Reshaping an antibody against a KTSC domain protein

A surface that mixes small nonpolar side chains with charges of both signs poses a chemical problem: a binder has to cover the greasy parts without stranding polar groups away from water. The target here, a KTSC domain-containing protein from Methanoculleus, offered such a surface across its helices and loops. The binder was an antibody Fv. Nothing was measured in a laboratory; all structures and binding effects came from computation.

Target: MQSRVVASGAITSAEYDQHSGSLDILFGNGETFRYYGVPPDVYRGLMASTSPMAYFEVAIEGRYSFTRTTR

Starting Fv: VH: QVQLVETGGGLVQPGGSLRLSCEASEIEFSRYIMTWVRQAPGKGLEWVSLITRRGTALLSDSLKGRFTVSRDNSKNTMNLEMNSLRAGDTAVYYCARKGRFYSRDMDVWGQGTTVTVSS VL: AIQLTQSPSSLSASVGDRVTITCQATHDDSFFKNWYQQKPGKAPKLLIYDPSILYTGVPSRFSGSGFGTTFTFTISSLQPEDIATYFCHQFILDPEIFGPGTKVEIK

Here is the predicted structure of the unmutated complex.
Amino acid sequence: MQSRVVASGAITSAEYDQHSGSLDILFGNGETFRYYGVPPDVYRGLMASTSPMAYFEVAIEGRYSFTRTTR
Amino acid sequence: QVQLVETGGGLVQPGGSLRLSCEASEIEFSRYIMTWVRQAPGKGLEWVSLITRRGTALLSDSLKGRFTVSRDNSKNTMNLEMNSLRAGDTAVYYCARKGRFYSRDMDVWGQGTTVTVSS
Amino acid sequence: AIQLTQSPSSLSASVGDRVTITCQATHDDSFFKNWYQQKPGKAPKLLIYDPSILYTGVPSRFSGSGFGTTFTFTISSLQPEDIATYFCHQFILDPEIFGPGTKVEIK
């Protein structure tokens, strides 16, 4: 478990590259996380969710490798 | 071993309310997403709600406005408040824990508590 | 919204038989299937998760496969202790949804 990086705040935006499976999520605290190997359907679920942060916690967080990018 | 125990079930009249509790023996309860699932007599499983590690609730669309889910990490509990109960809410109510990093969906279940809505 | 069906609704087979249960979603975008076993009078237990992975301690006679809207669950050699109802389960596009269950009995 990567114990240092914690996403927080509401999700402000998400960008998805279907060719690479990269999902960039910008959180309300200004942090951007790039998730790798994300199936297109997980991205579509995030976009369709009425509670994107809950969807993130259940379907994305802890399931995909990621890097942190500061704005 | 982690154990989940549901309490608060009982007989209630239509329009009534009940509060169910799920108590976990897990030391790190706050690190788990918790879920309610119900099963009407002779029927299949129906997802009711979950509450995330951060306390965000998701509920089945048909139950929004009548049911509320919450958690108290200091007591290792999750609660389900059920209002405006109907005959169709009669079921065994299970709490379940989602896996953390190495397990998927609902890897630990309680034994259930029975809610009967009857006039 | 996504709905799940299971086929068959029930089956009866002999010890040692191969048993296959199919779960079908109504929309192409239903993706993560899990399978649960529920024995009479007991709570469900997780057998297979996301996408075809056996949960820890689950016997190797159980397996899952599939993609798109159709997923299958197989018991390669049915044992007496496998008498149960089996449920498929999905989350991603709607909250969580279960199939109606398949009751498995021994002849």
């Amino acid at each position: 478990m990567q114990s240092r990086v914690v996403a927080s705040g509401a999700i402000t935006s998400a960008e998805y590259d279907q060719h690479s499976g990269s999902l960039d999520i910008l959180f309300g605290n200004g942090e951007t996380f790039r998730y790798y190997g994300v199936p297109p359907d997980v991205y579509r679920g995030l976009m369709a969710s009425t509670s994107p942060m809950a969807y993130f916690e259940v379907a994305i967080e802890g399931r995909y490798s990621f890097t942190r990018t500061t704005r | 071993q982690v154990q989940l125990v549901e309490t608060g079930g009982g007989l209630v009249q239509p329009g009534g309310s009940l509060r169910l509790s799920c108590e976990a023996s897990e030391i790190e309860f706050s690190r788990y997403i918790m879920t309610w699932v119900r099963q009407a007599p002779g029927k299949g499983l129906e997802w009711v709600s979950l509450i995330t590690r951060r306390g965000t609730a998701l509920l089945s669309d048909s139950l929004k406005g009548r049911f509320t889910v919450s958690r108290d990490n200091s007591k290792n509990t999750m609660n389900l408040e059920m209002n405006s109960l109907r005959a169709g809410d009669t079921a065994v109510y299970y709490c379940a824990r989602k896996g953390r990093f190495y397990s998927r969906d609902m890897d630990v279940w309680g034994q259930g508590t029975t809610v009967t809505v009857s006039s | 919204a996504i709905q799940l069906t299971q086929s068959p609704s029930s089956l009866s087979a002999s010890v040692g038989d191969r048993v296959t249960i199919t779960c079908q979603a109504t929309h192409d975008d239903s993706f993560f299937k899990n399978w649960y076993q529920q024995k009479p009078g007991k709570a469900p237990k997780l057998l297979i998760y996301d996408p075809s992975i056996l949960y820890t301690g689950v016997p190797s006679r159980f397996s899952g496969s599939g993609f798109g809207t159709t997923f299958t669950f197989t018991i390669s050699s049915l044992q007496p202790e496998d008498i149960a109802t089996y449920f498929c389960h999905q989350f991603i596009l709607d909250p969580e949804i279960f199939g109606p269950g398949t009751k498995v009995e021994i002849k």

Residues were numbered sequentially along each chain, without an antibody numbering scheme. Each step mutated the best design so far, called the parent, whose contacts could shift from one model to another.

Step 1 combined heavy-chain T52M and K98L with light-chain L93M. T52 had packed against target A54 and E57 and hydrogen-bonded to E57, K98 had rested on target V58, and L93 had grazed target G45. The trio was predicted to destabilize the complex. No reliable binding pose emerged. Methionine cannot replace threonine's hydroxyl, a plausible cost, though the other mutations may have contributed.

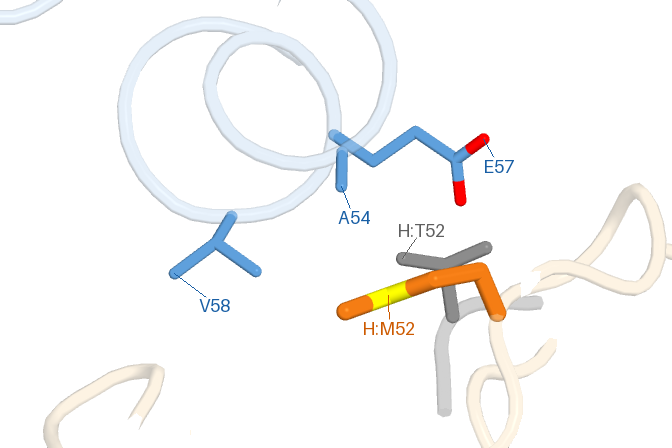
Heavy-chain T52M near target A54, E57 and V58, with the old side chain gray, the new one orange and target residues blue. In every panel, a dashed line is a polar contact in that particular model; the text counts only contacts that most of the models share.

Step 2 made heavy-chain F101Q and light-chain F32M and L93I, where the old residues had met target G62, V42 and G45, respectively. Predicted stability stayed about the same, so the parent was retained. Q101 only brushed G62, M32 had no lasting contact, and I93 skimmed target S49. Neither aromatic ring seemed essential in this parent.

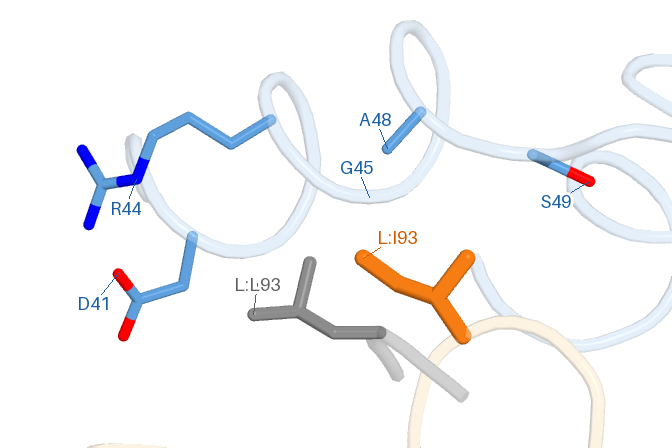
Light-chain L93I near target D41, G45, A48 and S49.

In step 3, heavy-chain T52Y accompanied light-chain F31Y and F91L. T52 had bonded to target E57, F31 had leaned on target D41, and F91 had covered target Y55 and V58. A large destabilization was predicted. The variant's placement was uncertain, but tyrosine may have crowded threonine's small space while leucine covered the nonpolar patch less well.

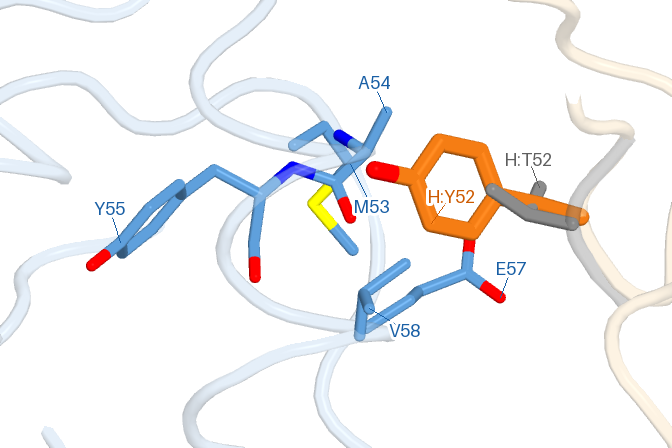
Heavy-chain T52Y near target A54, E57 and V58, with the variant laid onto the parent's pose.

Step 4 brought together heavy-chain T52A and D105W and light-chain F32I. T52 had engaged target A54 and E57, F32 had touched target V42, and D105 had no steady partner. These mutations were predicted to destabilize the complex, and they yielded no trustworthy pose. Larger and smaller replacements for T52 had now fared poorly, suggesting that its compact hydrogen bond mattered, although none was tested alone.

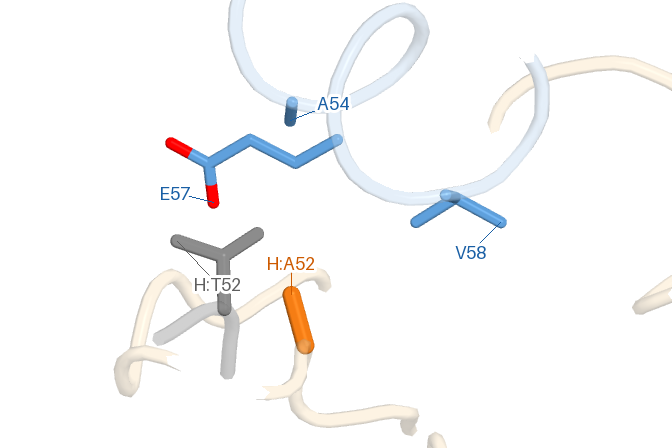
Heavy-chain T52A beside target A54, E57 and V58.

Step 5 introduced heavy-chain L50F and R54L with light-chain F91I. R54 had packed on target M53 and E57, bonded to E57 through its backbone, and formed salt bridges with E57 and E61. L50 had grazed target V58, and F91 had covered Y55 and V58. The prediction was a less stable complex. With no dependable pose, the cause remained open, but leucine could not have paired with either glutamate.

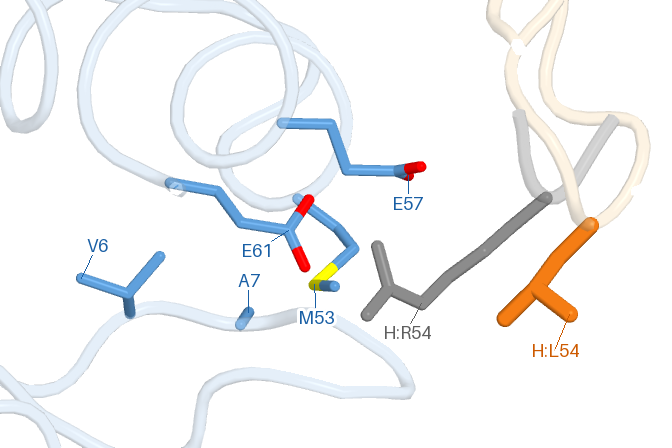
Heavy-chain R54L near target M53, E57 and E61.

Step 6 changed three heavy-chain residues through I33L, L50Y and L58K. I33 had packed against target E57 and V58, L50 had just reached V58, and L58 had lain on target A54. Together they were predicted to destabilize the complex. The pose was again unresolved; extra bulk and a new charge may have suited this close nonpolar packing poorly.

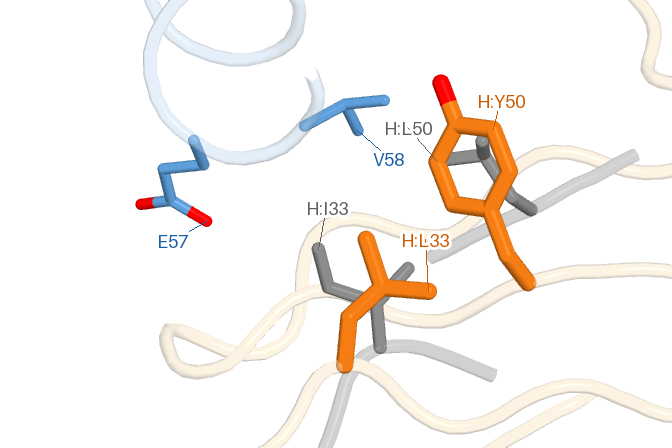
Heavy-chain I33L and L50Y beside target E57 and V58.

Step 7 tested light-chain F31N alone, replacing the ring that lay against target D41. It was predicted to leave stability essentially unchanged and was not kept. N31 barely reached D41. A nonpolar ring offers a carboxylate little, which may explain why the contact was dispensable.

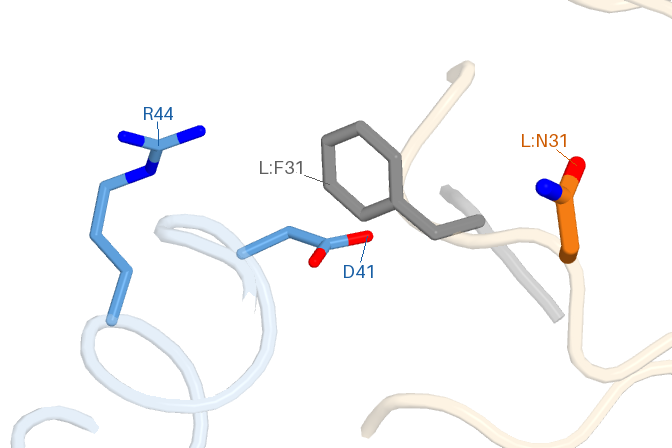
Light-chain F31N near target D41 and R44.

Step 8 made the single mutation heavy-chain T56Y, at a threonine that scarcely touched target A54. It was predicted to stabilize the complex, and the variant became the parent. Y56 packed on both M53 and A54 of the target. Its broad ring probably covered nonpolar surface beyond threonine's reach, and the gain came despite light-chain D28 now lying near the like-charged target D41.

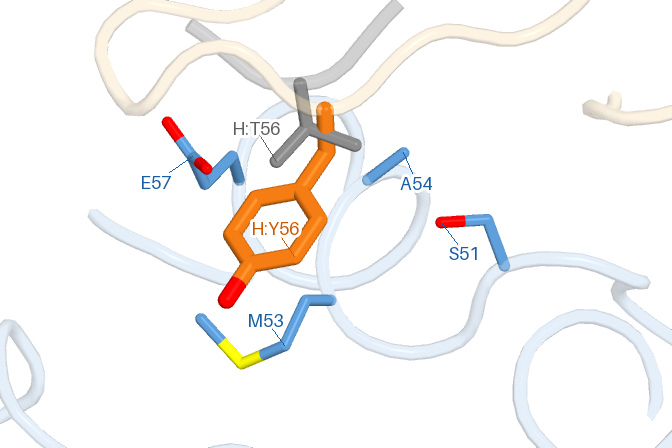
Heavy-chain T56Y near target S51, M53, A54 and E57.

Step 9 joined heavy-chain K98F and R104G to light-chain L93V. In this parent, K98 had grazed target V58, R104 had pressed against the similarly positive target R63, and L93 had packed on target Y55. No clear change in stability was predicted, and the parent stood. F98 packed on V58, V93 met Y55 and V58, and G104 lost contact. Heavy-chain R53 also lost a hydrogen bond to the target E57 backbone, so gains and losses may have cancelled.

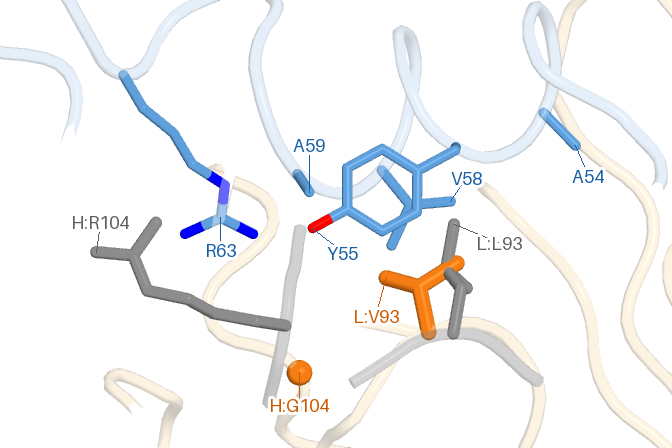
Light-chain L93V and heavy-chain R104G near target Y55, V58 and R63.

Step 10 comprised heavy-chain R54S and light-chain F31T and D94E. R54 had formed salt bridges with target E57 and E61, F31 had rested on target R63, and D94 had hydrogen-bonded to target S49 and T50. The complex was predicted to lose stability. S54 made a hydrogen bond to E57 but no salt bridge, T31 lost contact, and E94 only brushed T50. Weakening two polar anchors at once was the likely cost.

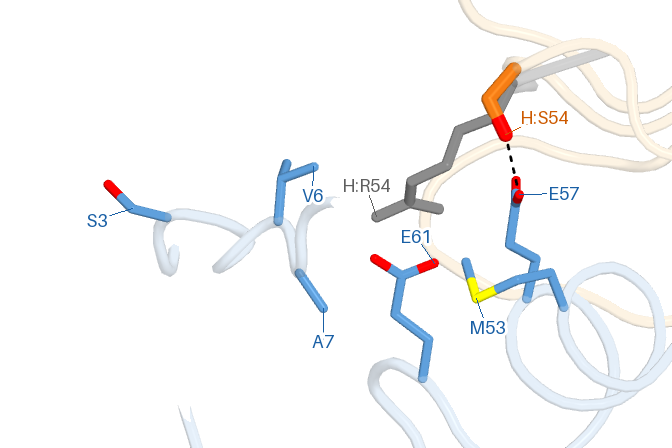
Heavy-chain R54S near target M53, E57 and E61.

Step 11 paired heavy-chain I33F and R104G with light-chain L93V; the old residues had packed on target V58, R63 and Y55, respectively. This combination was predicted to destabilize the complex. No pose could be trusted. Because the other two mutations had been tolerated in step 9, albeit alongside K98F, suspicion fell on the bulky, purely nonpolar F33.

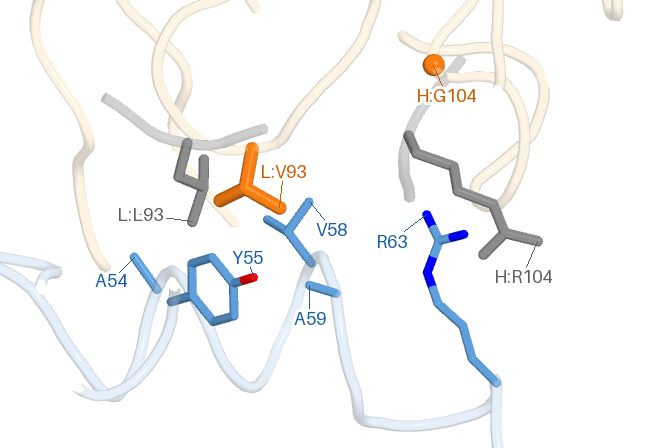
Light-chain L93V and heavy-chain R104G with target A54, Y55, V58, A59 and R63.

Step 12 made heavy-chain R31S and I33H and light-chain P95E. Only I33 had held a steady contact, with target V58. A more stable complex was predicted, and all three were carried forward. H33 packed on target E57 and hydrogen-bonded to its backbone, which neither leucine nor phenylalanine could have done with its side chain. S31 and E95 stayed clear of the target. Heavy-chain R104 gained a bond to the target V58 backbone while R53 lost bonds to E57, so histidine was a likely contributor within a wider rearrangement.

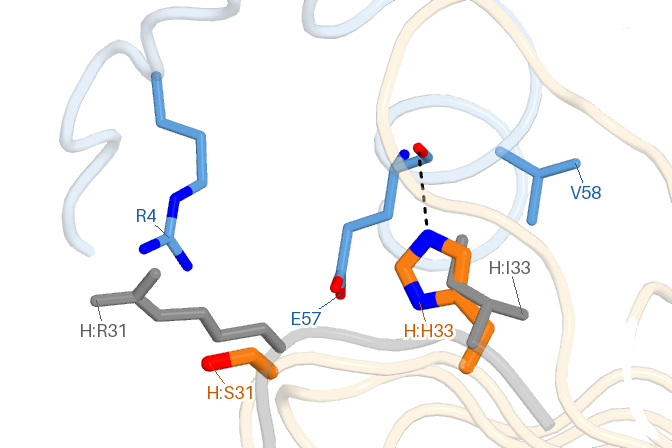
Heavy-chain I33H and R31S near target R4, E57 and V58.

Step 13 tried heavy-chain Y102N and R104I with light-chain F31W. Y102 had packed on target G62, R104 had bonded to the backbone of target V58 and E61, and F31 had grazed target R63. Predicted stability hardly moved, and the parent remained. N102 hydrogen-bonded to the E61 backbone and, through its own backbone, to R63; I104 packed on V58; W31 made no steady contact. One set of hydrogen bonds had apparently been traded for another.

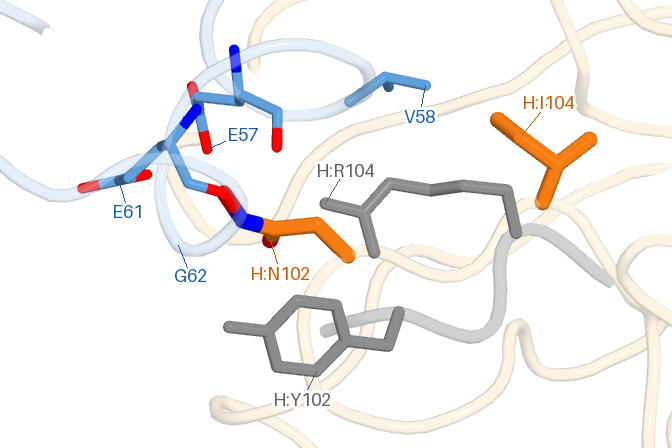
Heavy-chain Y102N and R104I near target E57, V58, E61 and G62, with the parent laid onto the variant's pose.

Step 14 combined heavy-chain E28D and R54S with light-chain F32Y. E28 had no regular partner, R54 had bridged to target E57 and E61, and F32 had packed on target A59 and R63. The set was predicted to destabilize the complex strongly. D28 remained uninvolved, S54 offered only a hydrogen bond to E57, and Y32 kept A59 but lost R63. Every variant lacking R54 had fared worse, pointing to its long, charged side chain, though other mutations always came along.

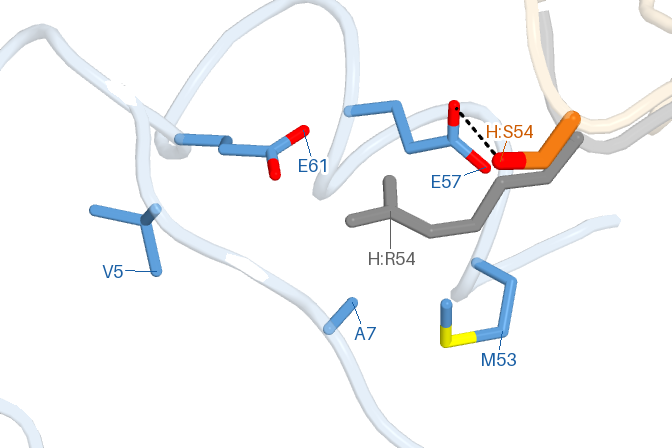
Heavy-chain R54S with target A7, M53, E57 and E61.

Step 15 trimmed the third heavy-chain binding loop, CDR-H3, with R100A, F101G and R104G. R100 had no stable contact, F101 had packed on target R4, and R104 had bonded to the backbone of target V58 and E61. The mutations were predicted to stabilize the complex and entered the parent. None of the new residues touched the target steadily, so contacts did not explain the gain. Less bulk and positive charge near target R63 may have helped, although R104G had brought no gain in its earlier combinations.

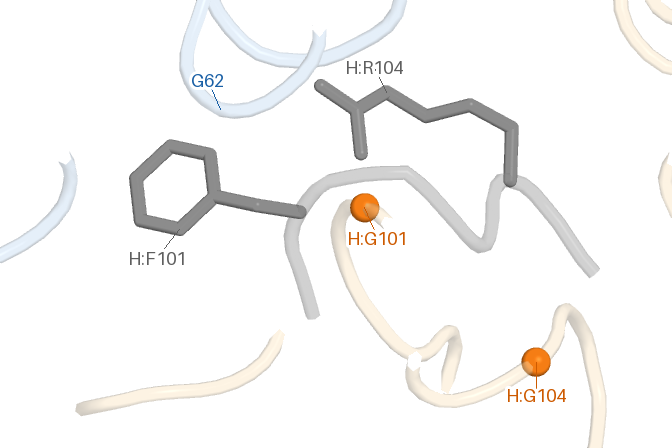
Heavy-chain R104G and F101G near target G62, with the parent laid onto the variant's pose.

Step 16 made heavy-chain G101S alone, at a glycine with no persistent contact. The predicted effect on stability was negligible, and glycine stayed. S101 found no partner either, suggesting that a small hydroxyl was tolerated but had little to do.

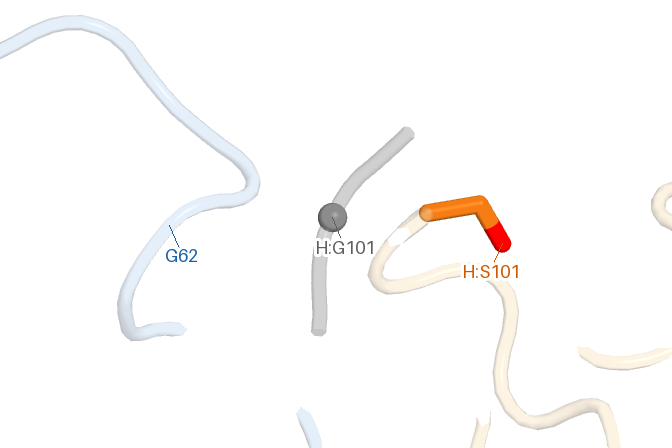
Heavy-chain G101S near target G62.

Step 17 introduced heavy-chain Y102G and light-chain I92V and L93V. Y102 and I92 had lacked steady contacts, and L93 had skimmed target G45. This trio was predicted to stabilize the complex and formed the new parent. V93 packed on target A48 and S49, G102 brushed target R63, V92 stayed out of contact, and light-chain D50 regained its starting salt bridge with R63. Smaller side chains may have allowed closer seating, but L93V had not improved earlier combinations and could not take the credit alone.

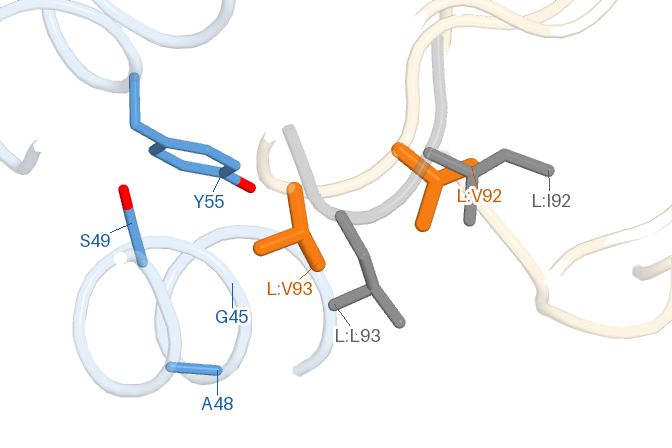
Light-chain L93V and I92V near target G45, A48, S49 and Y55.

Step 18 made heavy-chain G101E and light-chain Y55H and D94E. G101 had grazed target E61, G62 and R63, light-chain Y55 had no steady partner, and D94 had hydrogen-bonded to target S49 and T50. Predicted stability fell sharply. E94 kept those bonds, and E101 and H55 made no lasting contact. Elsewhere, the light chain lost the salt bridge from D50 to target R63, along with F32 packing on target A59 and F91 packing on target Y55. A new negative charge near target E61 may have shifted the fit.

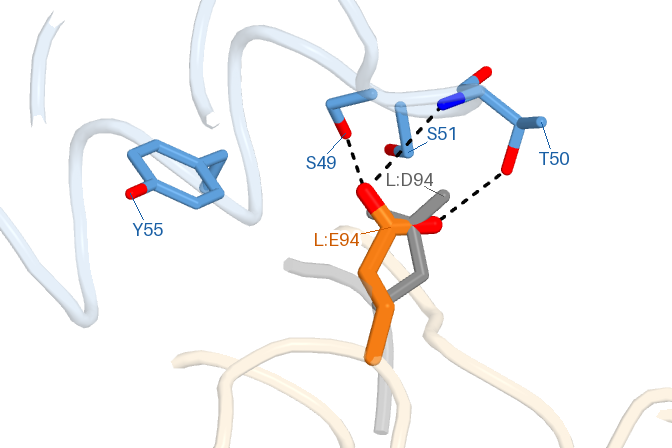
Light-chain D94E near target S49, T50, S51 and Y55.

The best design was the parent from step 17, predicted to form a far more stable complex than the start, with a confidently modelled interface. It carried heavy-chain R31S, I33H, T56Y, R100A, F101G, Y102G and R104G, and light-chain I92V, L93V and P95E.

Final Fv: VH: QVQLVETGGGLVQPGGSLRLSCEASEIEFSSYHMTWVRQAPGKGLEWVSLITRRGYALLSDSLKGRFTVSRDNSKNTMNLEMNSLRAGDTAVYYCARKGAGGSGDMDVWGQGTTVTVSS VL: AIQLTQSPSSLSASVGDRVTITCQATHDDSFFKNWYQQKPGKAPKLLIYDPSILYTGVPSRFSGSGFGTTFTFTISSLQPEDIATYFCHQFVVDEEIFGPGTKVEIK

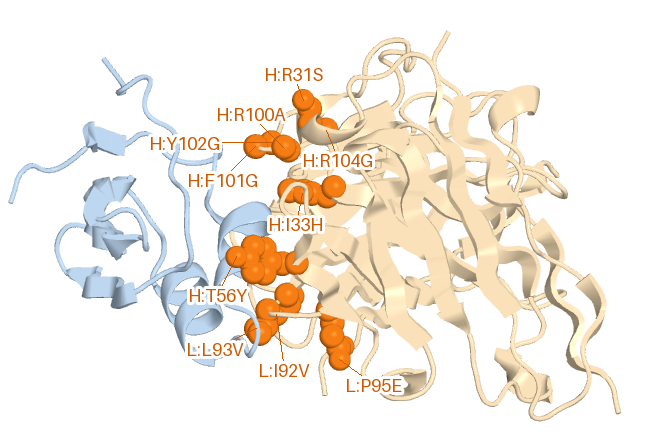
The final complex, with the target pale blue, the binder pale orange and side chains that differ from the start as orange spheres.

Overall, the predictions favored a polar grip on target E57 and E61 with nonpolar packing beside it. On the heavy chain, that meant a small hydroxyl at T52, arginines at 53 and 54, and a hydrogen-bonding ring at H33. An aromatic Y56 over target M53 and A54 was the only gain traced to a single mutation, while L58 and L50 covered target A54 and V58.

On the light chain, the favored design placed aromatic F91 on target Y55 and V58, F32 on A59 and R63, and compact V93 on A48 and S49. Its aspartates, D50 and D94, served target R63 and the S49 and T50 loop, respectively. The predictions also leaned toward small, uncharged residues at heavy-chain 100 to 102 and 104. They argued against replacing heavy-chain T52 or R54, enlarging heavy-chain L50, adding negative charge at heavy-chain 101, removing the light-chain F91 ring or lengthening light-chain D94, though each of those warnings rested on mutations made in combination.